User: The target is a molybdopterin synthase sulfur carrier subunit from Terriglobales: MRVNVLYFGTLKDLFALPHEPLDVPDGATVETTLSLLRARTSKQSEVWRALAVAVNREYAGPATVLHEGDEVALLPPVSGGTQGRCER

The starting design is a 92-residue minibinder: QEETIEEEAEEAFRIFTRVAIREAYLKHPGDPEEFYREAKRKAYSWARLELRYDYRKLGVPPEEIEERIEEFLERVDERFKESFREFIKENQ

Predicted starting complex, target first:
Amino acid sequence: MRVNVLYFGTLKDLFALPHEPLDVPDGATVETTLSLLRARTSKQSEVWRALAVAVNREYAGPATVLHEGDEVALLPPVSGGTQGRCER
Amino acid sequence: QEETIEEEAEEAFRIFTRVAIREAYLKHPGDPEEFYREAKRKAYSWARLELRYDYRKLGVPPEEIEERIEEFLERVDERFKESFREFIKENQ
């Protein structure tokens, strides 16, 4: 099945695209989809632990099942607080 | 070109808002003031990150980037409040 992946913020640099179609197995979850995307990049492995995901513009947990034509938005980790001297 | 960045950021902000509100609600279900502040902080952080990335790629000077971000956030503040009110109505 095919889903549409949207990249926001620094994720656009990591994938060099603002969005792309992605073929995933039928019955794939958000977690499965993130694993496939993570395997396609050798950069920034820490980002994958702190992503927020939206499916069809709604918050989605890792166990959320995807369907044909779903929009999967990846939101990069953001630090709150003034101690956040980290680049993210 | 700059108008396209801001238009796309407004669409993205709708996603940021919905995700941030739901995420904060799950953390603080009985404390509306706390989850409002948390949701706003997070949605605005995502918007800042998105605009900094896009303006930097366009070559906008850093001091101008921050000014444009603050103008954007001022413009969308009422939209965030409306989305929050809508969420409260749906989840009463």
């Amino acid at each position: 099945m095919r889903v549409n992946v949207l990249y926001f913020g620094t994720l656009k640099d990591l994938f060099a695209l603002p969005h792309e179609p992605l073929d995933v197995p039928d019955g794939a979850t958000v977690e499965t989809t993130l694993s496939l995307l993570r395997a396609r990049t050798s950069k920034q492995s820490e980002v994958w632990r702190a992503l927020a995901v939206a499916v069809n513009r709604e918050y989605a947990g890792p166990a959320t099942v995807l369907h044909e034509g779903d929009e999967v938005a990846l939101l990069p980790p953001v630090s709150g607080g003034t101690q956040g001297r980290c680049e993210r | 070109q700059e108008e396209t960045i801001e238009e796309e950021a407004e669409e993205a902000f709708r996603i940021f808002t919905r995700v941030a509100i739901r995420e904060a609600y799950l953390k603080h279900p009985g404390d509306p003031e706390e989850f409002y502040r948390e949701a706003k902080r997070k949605a605005y952080s995502w918007a800042r990150l998105e605009l900094r990335y896009d303006y930097r790629k366009l070559g906008v000077p850093p001091e101008e980037i921050e000014e444009r971000i603050e103008e954007f956030l001022e413009r969308v503040d009422e939209r965030f409040k409306e989305s929050f009110r809508e969420f409260i109505k749906e989840n009463q």

Where do they meet?

Model: The binder's first helix lies across target Phe8, Leu75 and Tyr59, with salt bridges to Arg57 and Glu58. Its second helix meets the target's Pro76 to Val78 loop and the stretch from Gly9 to Asp13. All structures and binding outcomes here are computed, not measured.

User: What do the binder edits Arg18Tyr, Leu49Trp and Glu50Arg do to predicted binding?

Model: They weaken it greatly. Originally, binder Arg18 pairs with target Glu58, binder Leu49 rests on target Gly9 and Pro76, and binder Glu50 pairs with target Lys12. The candidate has no reliable docked structure, so any cause is inferred: Arg50 may repel that lysine, and tryptophan may be too bulky.

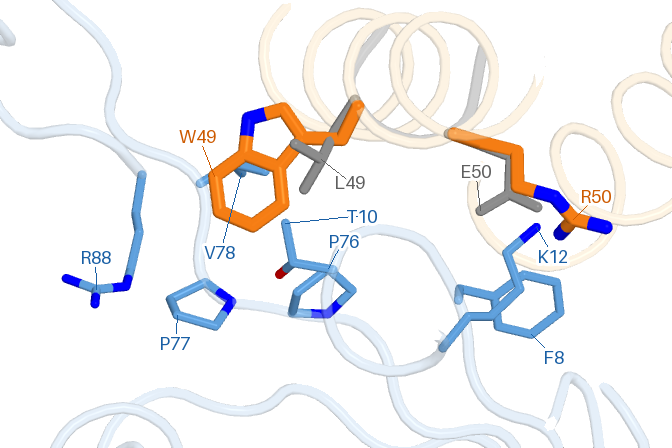
Leu49Trp and Glu50Arg overlaid on the earlier pose near target Phe8, Lys12 and Pro76, with old side chains gray, new ones orange and target residues blue. Dashes in these pictures mark polar contacts in a single prediction; the description keeps to bonds found in a majority of the models.

User: Do Glu23Leu and Asp54Asn reduce binding?

Model: No, they are predicted to increase it, and this becomes the running best. Binder Leu23 lies against target Tyr59 as the glutamate did, and a nonpolar side chain plausibly suits that ring better. Binder Asn54 trades a salt bridge to target Lys12 for a hydrogen bond. Either edit could be responsible.

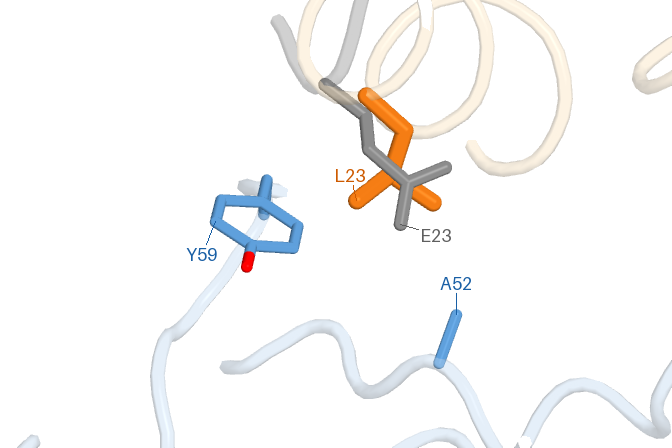
Glu23Leu beside target Ala52 and Tyr59.

User: Do Phe16Asp and Glu38Asp reduce the binder's affinity?

Model: Yes, predicted affinity falls sharply, and no dependable pose emerges. Binder Phe16 normally sits against target Phe8 and Leu75, whereas binder Glu38 has no stable contact. Putting a charge into that hydrophobic patch is the likelier problem.

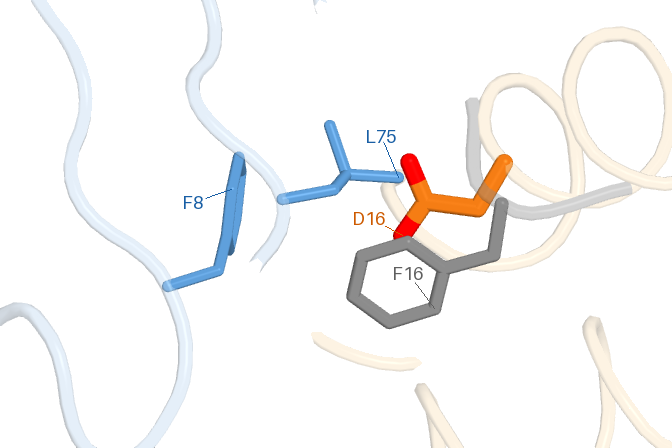
Phe16Asp overlaid on the earlier pose, with target Phe8 and Leu75.

User: Is the Leu49Ile and Asn54Leu candidate predicted to strengthen or weaken binding?

Model: To weaken it. Binder Leu49 grazes target Gly9, Pro76 and Val78, while isoleucine reaches only Gly9. Binder Leu54 cannot make the asparagine's hydrogen bond to target Lys12. Both losses may matter.

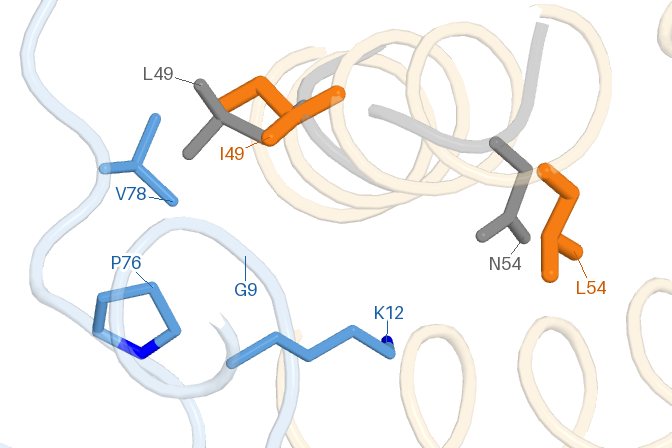
Leu49Ile and Asn54Leu near target Gly9, Lys12, Pro76 and Val78.

User: Would the binder bind better or worse after Glu38Lys and Glu50Ala?

Model: Much worse, the prediction says. Alanine gives up binder Glu50's hydrogen bond to the target Gly9 backbone and its salt bridge to target Lys12. The pose shifts, with binder Trp46 losing its packing on target Pro76 and binder Lys57 pairing with target Asp13. Binder position 38 has no stable contact either way, so suspicion falls on the loss of Glu50.

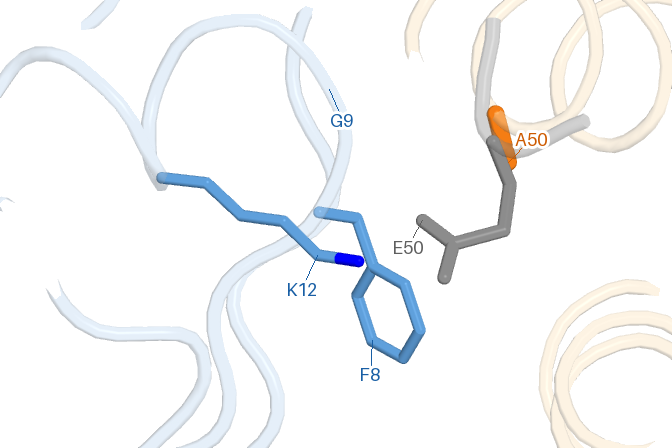
Glu50Ala opposite target Phe8, Gly9 and Lys12.

User: What do Ala12Ser and Glu38Pro do to binding?

Model: Nothing notable; predicted binding holds steady. Binder Ser12 is nearly as small as alanine and still touches target Phe8, while binder Pro38 stays out of contact. Neither edit is kept.

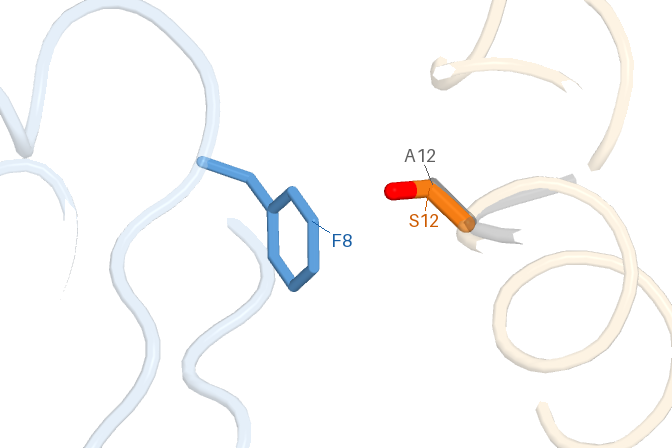
Ala12Ser next to target Phe8.

User: Do Leu26Met, His28Tyr and Asp77Ser reduce binding?

Model: No, computed binding increases, and all three join the running best. Binder Leu26 no longer has a steady contact, but the longer, flexible methionine reaches target Tyr59. Binder Tyr53 also picks up target Thr10. Binder positions 28 and 77 make no lasting contact before or after, so Met26 is the most plausible contributor, though it is not tested alone.

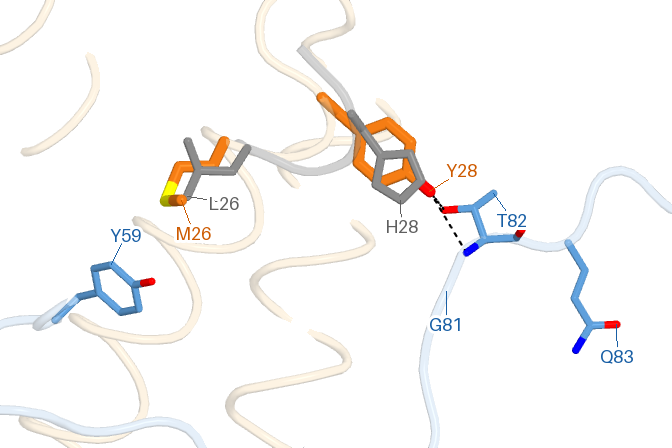
Leu26Met and His28Tyr with target Tyr59, Gly81, Thr82 and Gln83.

User: Do Leu49Ile and Glu50Gln reduce affinity?

Model: Yes, modelled affinity decreases. Binder Ile49 touches target Pro76 as leucine does. Binder Gln50 preserves the hydrogen bond to the target Gly9 backbone but, being neutral, loses the salt bridge to target Lys12. That suggests the charge matters, although Ile49 has now appeared in two weaker candidates.

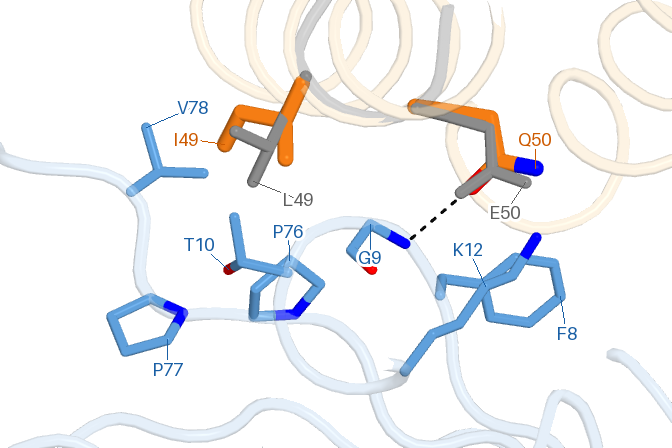
Leu49Ile and Glu50Gln near target Gly9, Lys12 and Pro76.

User: Are Tyr53Leu and Lys57Ser predicted to strengthen or weaken binding?

Model: Neither; it stays about the same, and the running best stands. Binder Tyr53 covers target Gly9, Thr10, Lys12 and Asp13, hydrogen bonding to the last. Leucine retains only Gly9 and Thr10, and binder Ser57 drops the lysine's faint contact with Asp13. These contacts with the target's aspartate appear dispensable.

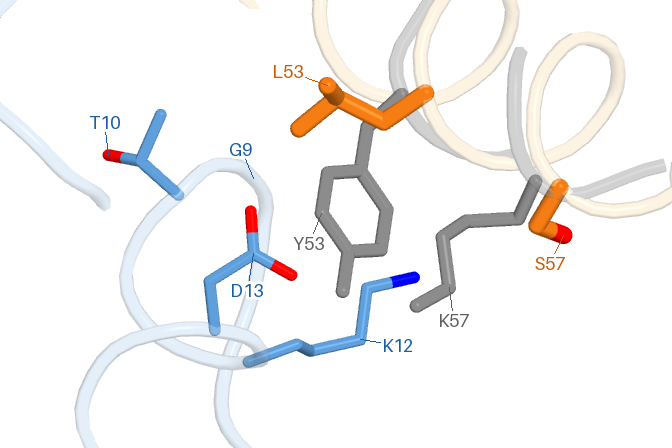
Tyr53Leu and Lys57Ser facing target Gly9, Thr10, Lys12 and Asp13.

User: Would binding be better or worse after Ala12Lys, Ile15Phe and Phe16Met?

Model: Far worse, as modelled. Binder Lys12 still touches target Phe8 but brings a positive charge close to the target's own Lys12. Binder Met16 loses target Leu75, and binder Asn54 loses its hydrogen bond. Binder Phe15 adds target Phe8 and Ala54 to the isoleucine's Arg57 and Ala73. Repulsion, crowding or the missing ring at binder position 16 could each outweigh that extra packing.

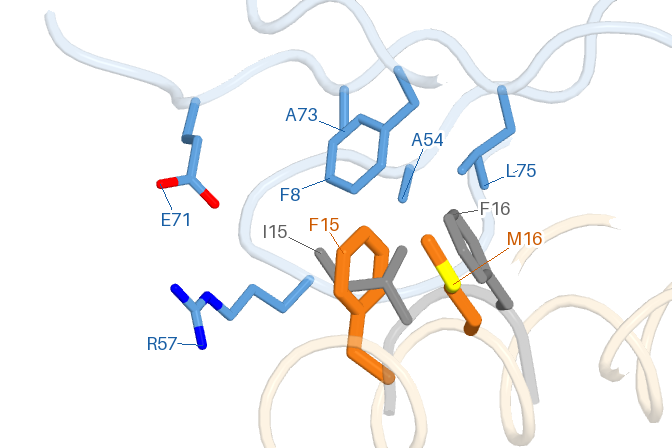
Ile15Phe and Phe16Met against target Phe8, Ala54, Arg57, Ala73 and Leu75.

User: What do Tyr28Asp and Tyr53Phe do to binding?

Model: Very little in the prediction, and they are not carried forward. Binder Phe53 still lies over target Gly9, Lys12 and Asp13, losing Thr10 and the hydrogen bond, so the hydroxyl seems optional. Binder position 28 remains without a steady partner.

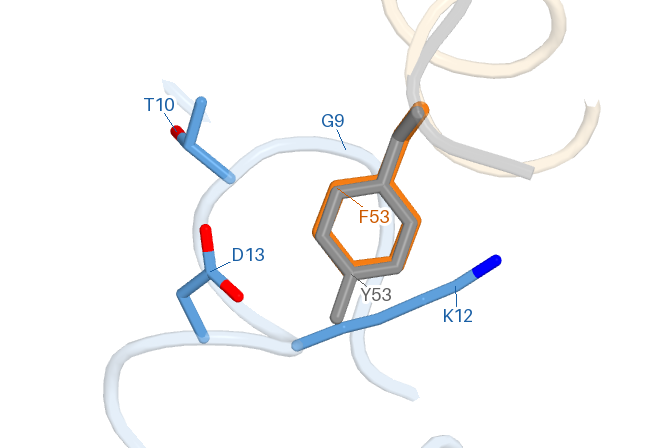
Tyr53Phe over target Gly9, Thr10, Lys12 and Asp13.

User: Do Glu11Asp, Arg18Met and Arg22Ile reduce binding?

Model: Yes, they are expected to. Binder Asp11 keeps the salt bridge to target Arg57, and binder Ile22 still meets target Tyr59. The clearest change is at binder Arg18, which bonds to the target Arg57 backbone and pairs with target Glu58, whereas methionine only brushes Arg57. A nonpolar residue may suit this charged edge poorly, though the other edits could contribute.

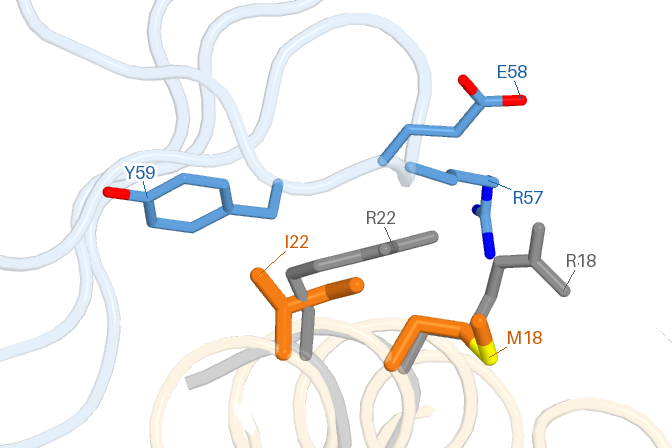
Arg18Met and Arg22Ile beside target Arg57, Glu58 and Tyr59.

User: Do Ala12Leu, Phe16Leu and Arg41Lys reduce affinity?

Model: Yes, computed affinity drops steeply. Binder Leu12 and Leu16 both touch target Phe8, but the contact that Phe16 makes with target Leu75 is gone. Binder Lys41 only skims target Gly80 and Gly81, losing the arginine's hydrogen bond to the target Ser79 backbone. Binder Tyr53 also sheds contacts. A poorer fit around target Phe8 is one reasonable explanation.

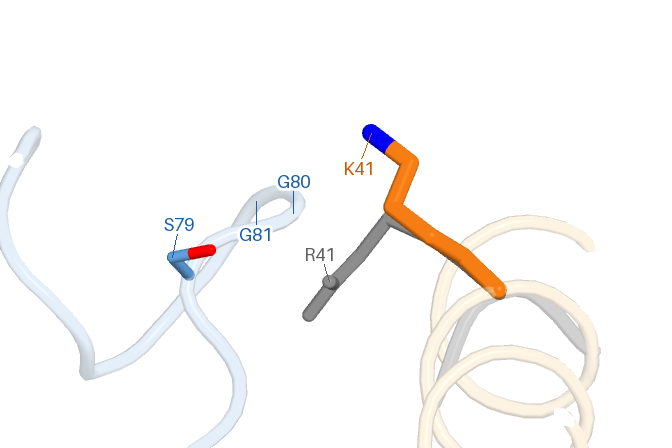
Arg41Lys near target Ser79, Gly80 and Gly81.

User: Is the Arg41Glu and Glu50Gln candidate predicted to strengthen or weaken binding?

Model: To weaken it greatly. Binder Gln50 again holds the target Gly9 backbone without the salt bridge to target Lys12, and binder Glu41 lets go of target Ser79 and Gly80. The drop exceeds that of the earlier Gln50 candidate, so the charge reversal at binder position 41 may add a cost.

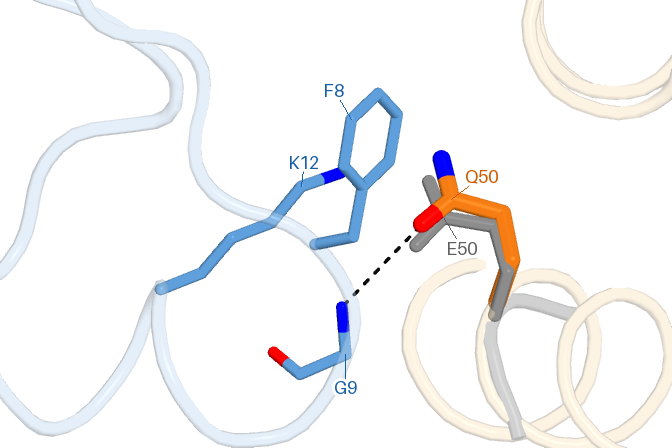
Glu50Gln with target Phe8, Gly9 and Lys12.

User: Would the binder bind better or worse after Glu38Pro and Arg41Leu?

Model: Neither; the prediction is similar, so the running best is unchanged. Binder Leu41 also abandons target Ser79 and Gly80, and binder Pro38 contacts nothing steadily. Losing the arginine's hold on this loop therefore seems insufficient to explain the previous two drops.

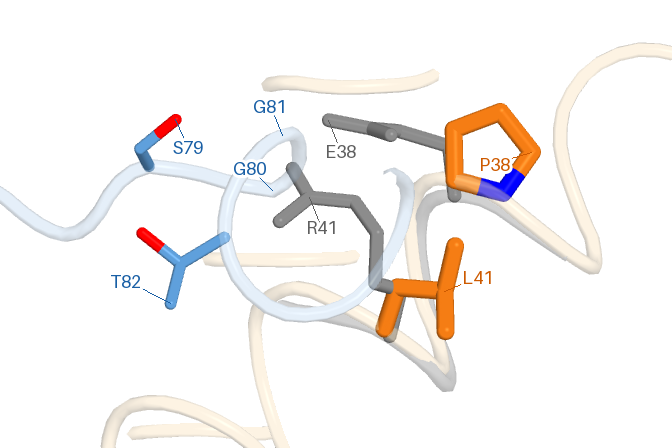
Arg41Leu and Glu38Pro near target Ser79, Gly80, Gly81 and Thr82.

User: What do Phe16Leu, Arg18Lys and Tyr53Thr do to binding?

Model: They weaken predicted binding severely. Binder Lys18 keeps the salt bridge to target Glu58 but not the backbone hydrogen bond. Binder Thr53 reaches only target Gly9, and binder Trp46 loses its packing on target Pro76. Binder Leu16 touches both target Phe8 and Leu75 this time, so if it is to blame, touching them is no substitute for an aromatic ring.

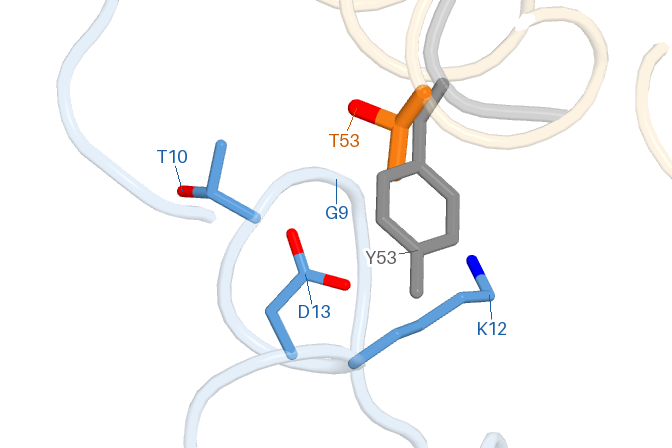
Tyr53Thr opposite target Gly9, Thr10, Lys12 and Asp13.

User: Do Arg18Leu and Tyr53Phe reduce binding?

Model: Yes, the modelled binding is weaker. Binder Phe53 makes the same contacts as in the earlier candidate that tolerated it. That points toward binder Leu18, which replaces the arginine's polar links to target Arg57 and Glu58 with a glancing touch on Arg57.

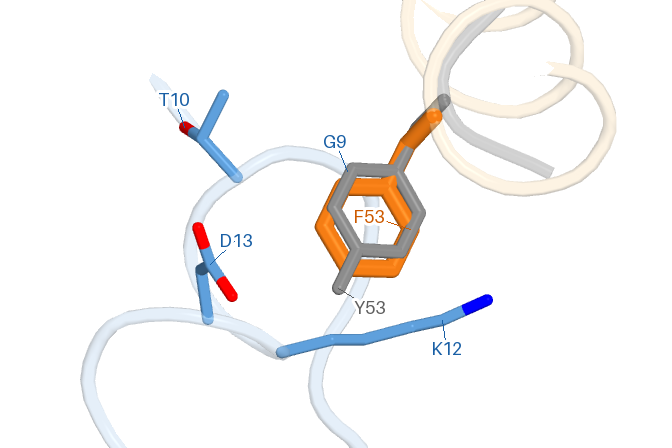
Tyr53Phe alongside target Gly9, Thr10, Lys12 and Asp13.

User: Do Ile15Met and Lys42Leu reduce affinity?

Model: No, predicted affinity increases, making this the running best. Binder Met15 keeps target Arg57 and Ala73 and extends to Phe8 and Ala54. Phe15 reached the same residues in a much weaker candidate, so methionine's flexibility, or the retained binder Ala12 and Phe16, may make the difference. Binder Leu42 grazes target Val78 just as lysine did. Binder Arg56 gains a salt bridge to target Asp13, while binder Tyr53 loses its hydrogen bond and some packing. Neither edit can take sole credit.

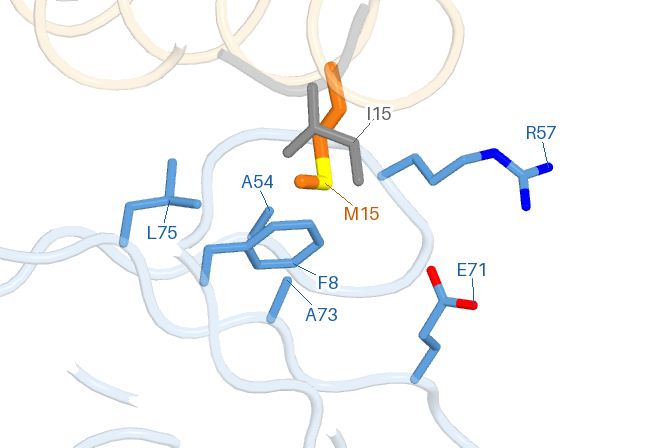
Ile15Met among target Phe8, Ala54, Arg57 and Ala73.

User: Are Arg18Asn and Ser45Gly predicted to strengthen or weaken binding?

Model: Neither; it stays about level, and they are not kept. Binder Asn18 only brushes target Arg57 and Glu58. Binder Gly45 has less contact with target Val78 than serine, while binder Leu42 settles against that valine. The salt bridge from binder Arg18 thus looks dispensable here. Perhaps staying polar is enough, but the contacts do not explain why this candidate fares better than those with methionine or leucine.

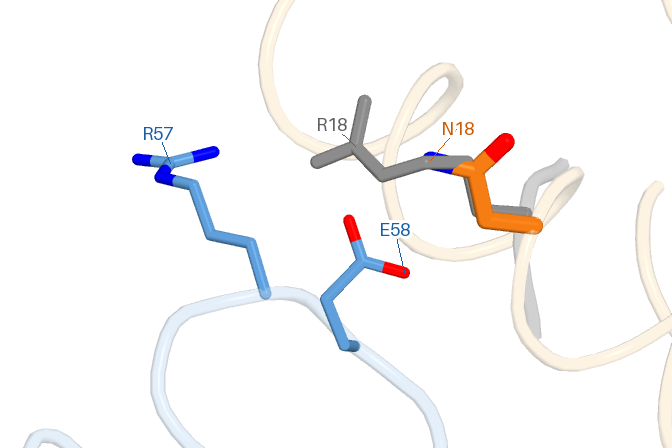
Arg18Asn beside target Arg57 and Glu58.

User: Which design is best overall?

Model: The one carrying Ile15Met, Glu23Leu, Leu26Met, His28Tyr, Lys42Leu, Asp54Asn and Asp77Ser. It has a confidently modelled interface and is predicted to bind far better than the start.

Its sequence is: QEETIEEEAEEAFRMFTRVAIRLAYMKYPGDPEEFYREAKRLAYSWARLELRYNYRKLGVPPEEIEERIEEFLERVSERFKESFREFIKENQ

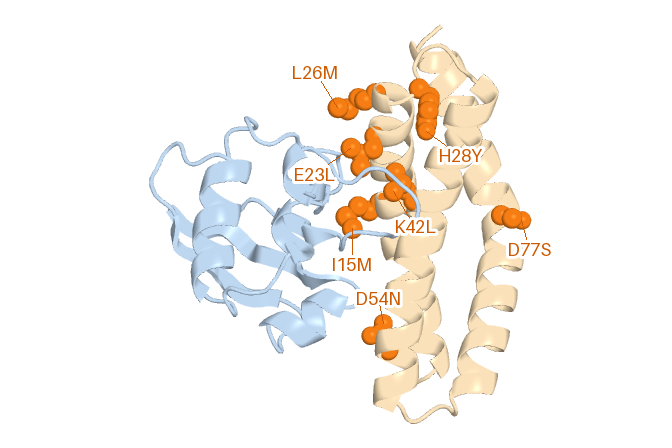
The whole final complex, with the target pale blue, the binder pale orange and side chains that differ from the start as orange spheres.

User: What does this target want from a binder?

Model: The predictions favor nonpolar coverage of target Phe8, Leu75 and Tyr59. On the binder, that means phenylalanine at 16, a flexible methionine at 15 and a small residue at 12, with Val19, Arg22, Leu23 and Met26 surrounding the target's tyrosine. Binder Trp46 packs on target Ala52, Leu75, Pro76 and Val78 and hydrogen bonds to the Pro76 backbone, though no edit tests it.

Near target Lys12, they favor glutamate at binder position 50, supplying both a charge and a hydrogen bond to the target Gly9 backbone, with a polar residue at 54 and leucine at 49. Binder position 53 accepts tyrosine, phenylalanine or leucine, and position 18 fares best with arginine or asparagine. Binder positions 28 and 38 seem permissive.

They disfavor replacing binder Phe16 or Glu50 above all, since every candidate that does so is predicted to be weaker. Also avoid nonpolar residues at binder position 18 and added positive charge beside target Lys12. Because the edits always come in groups, each of these preferences is an inference.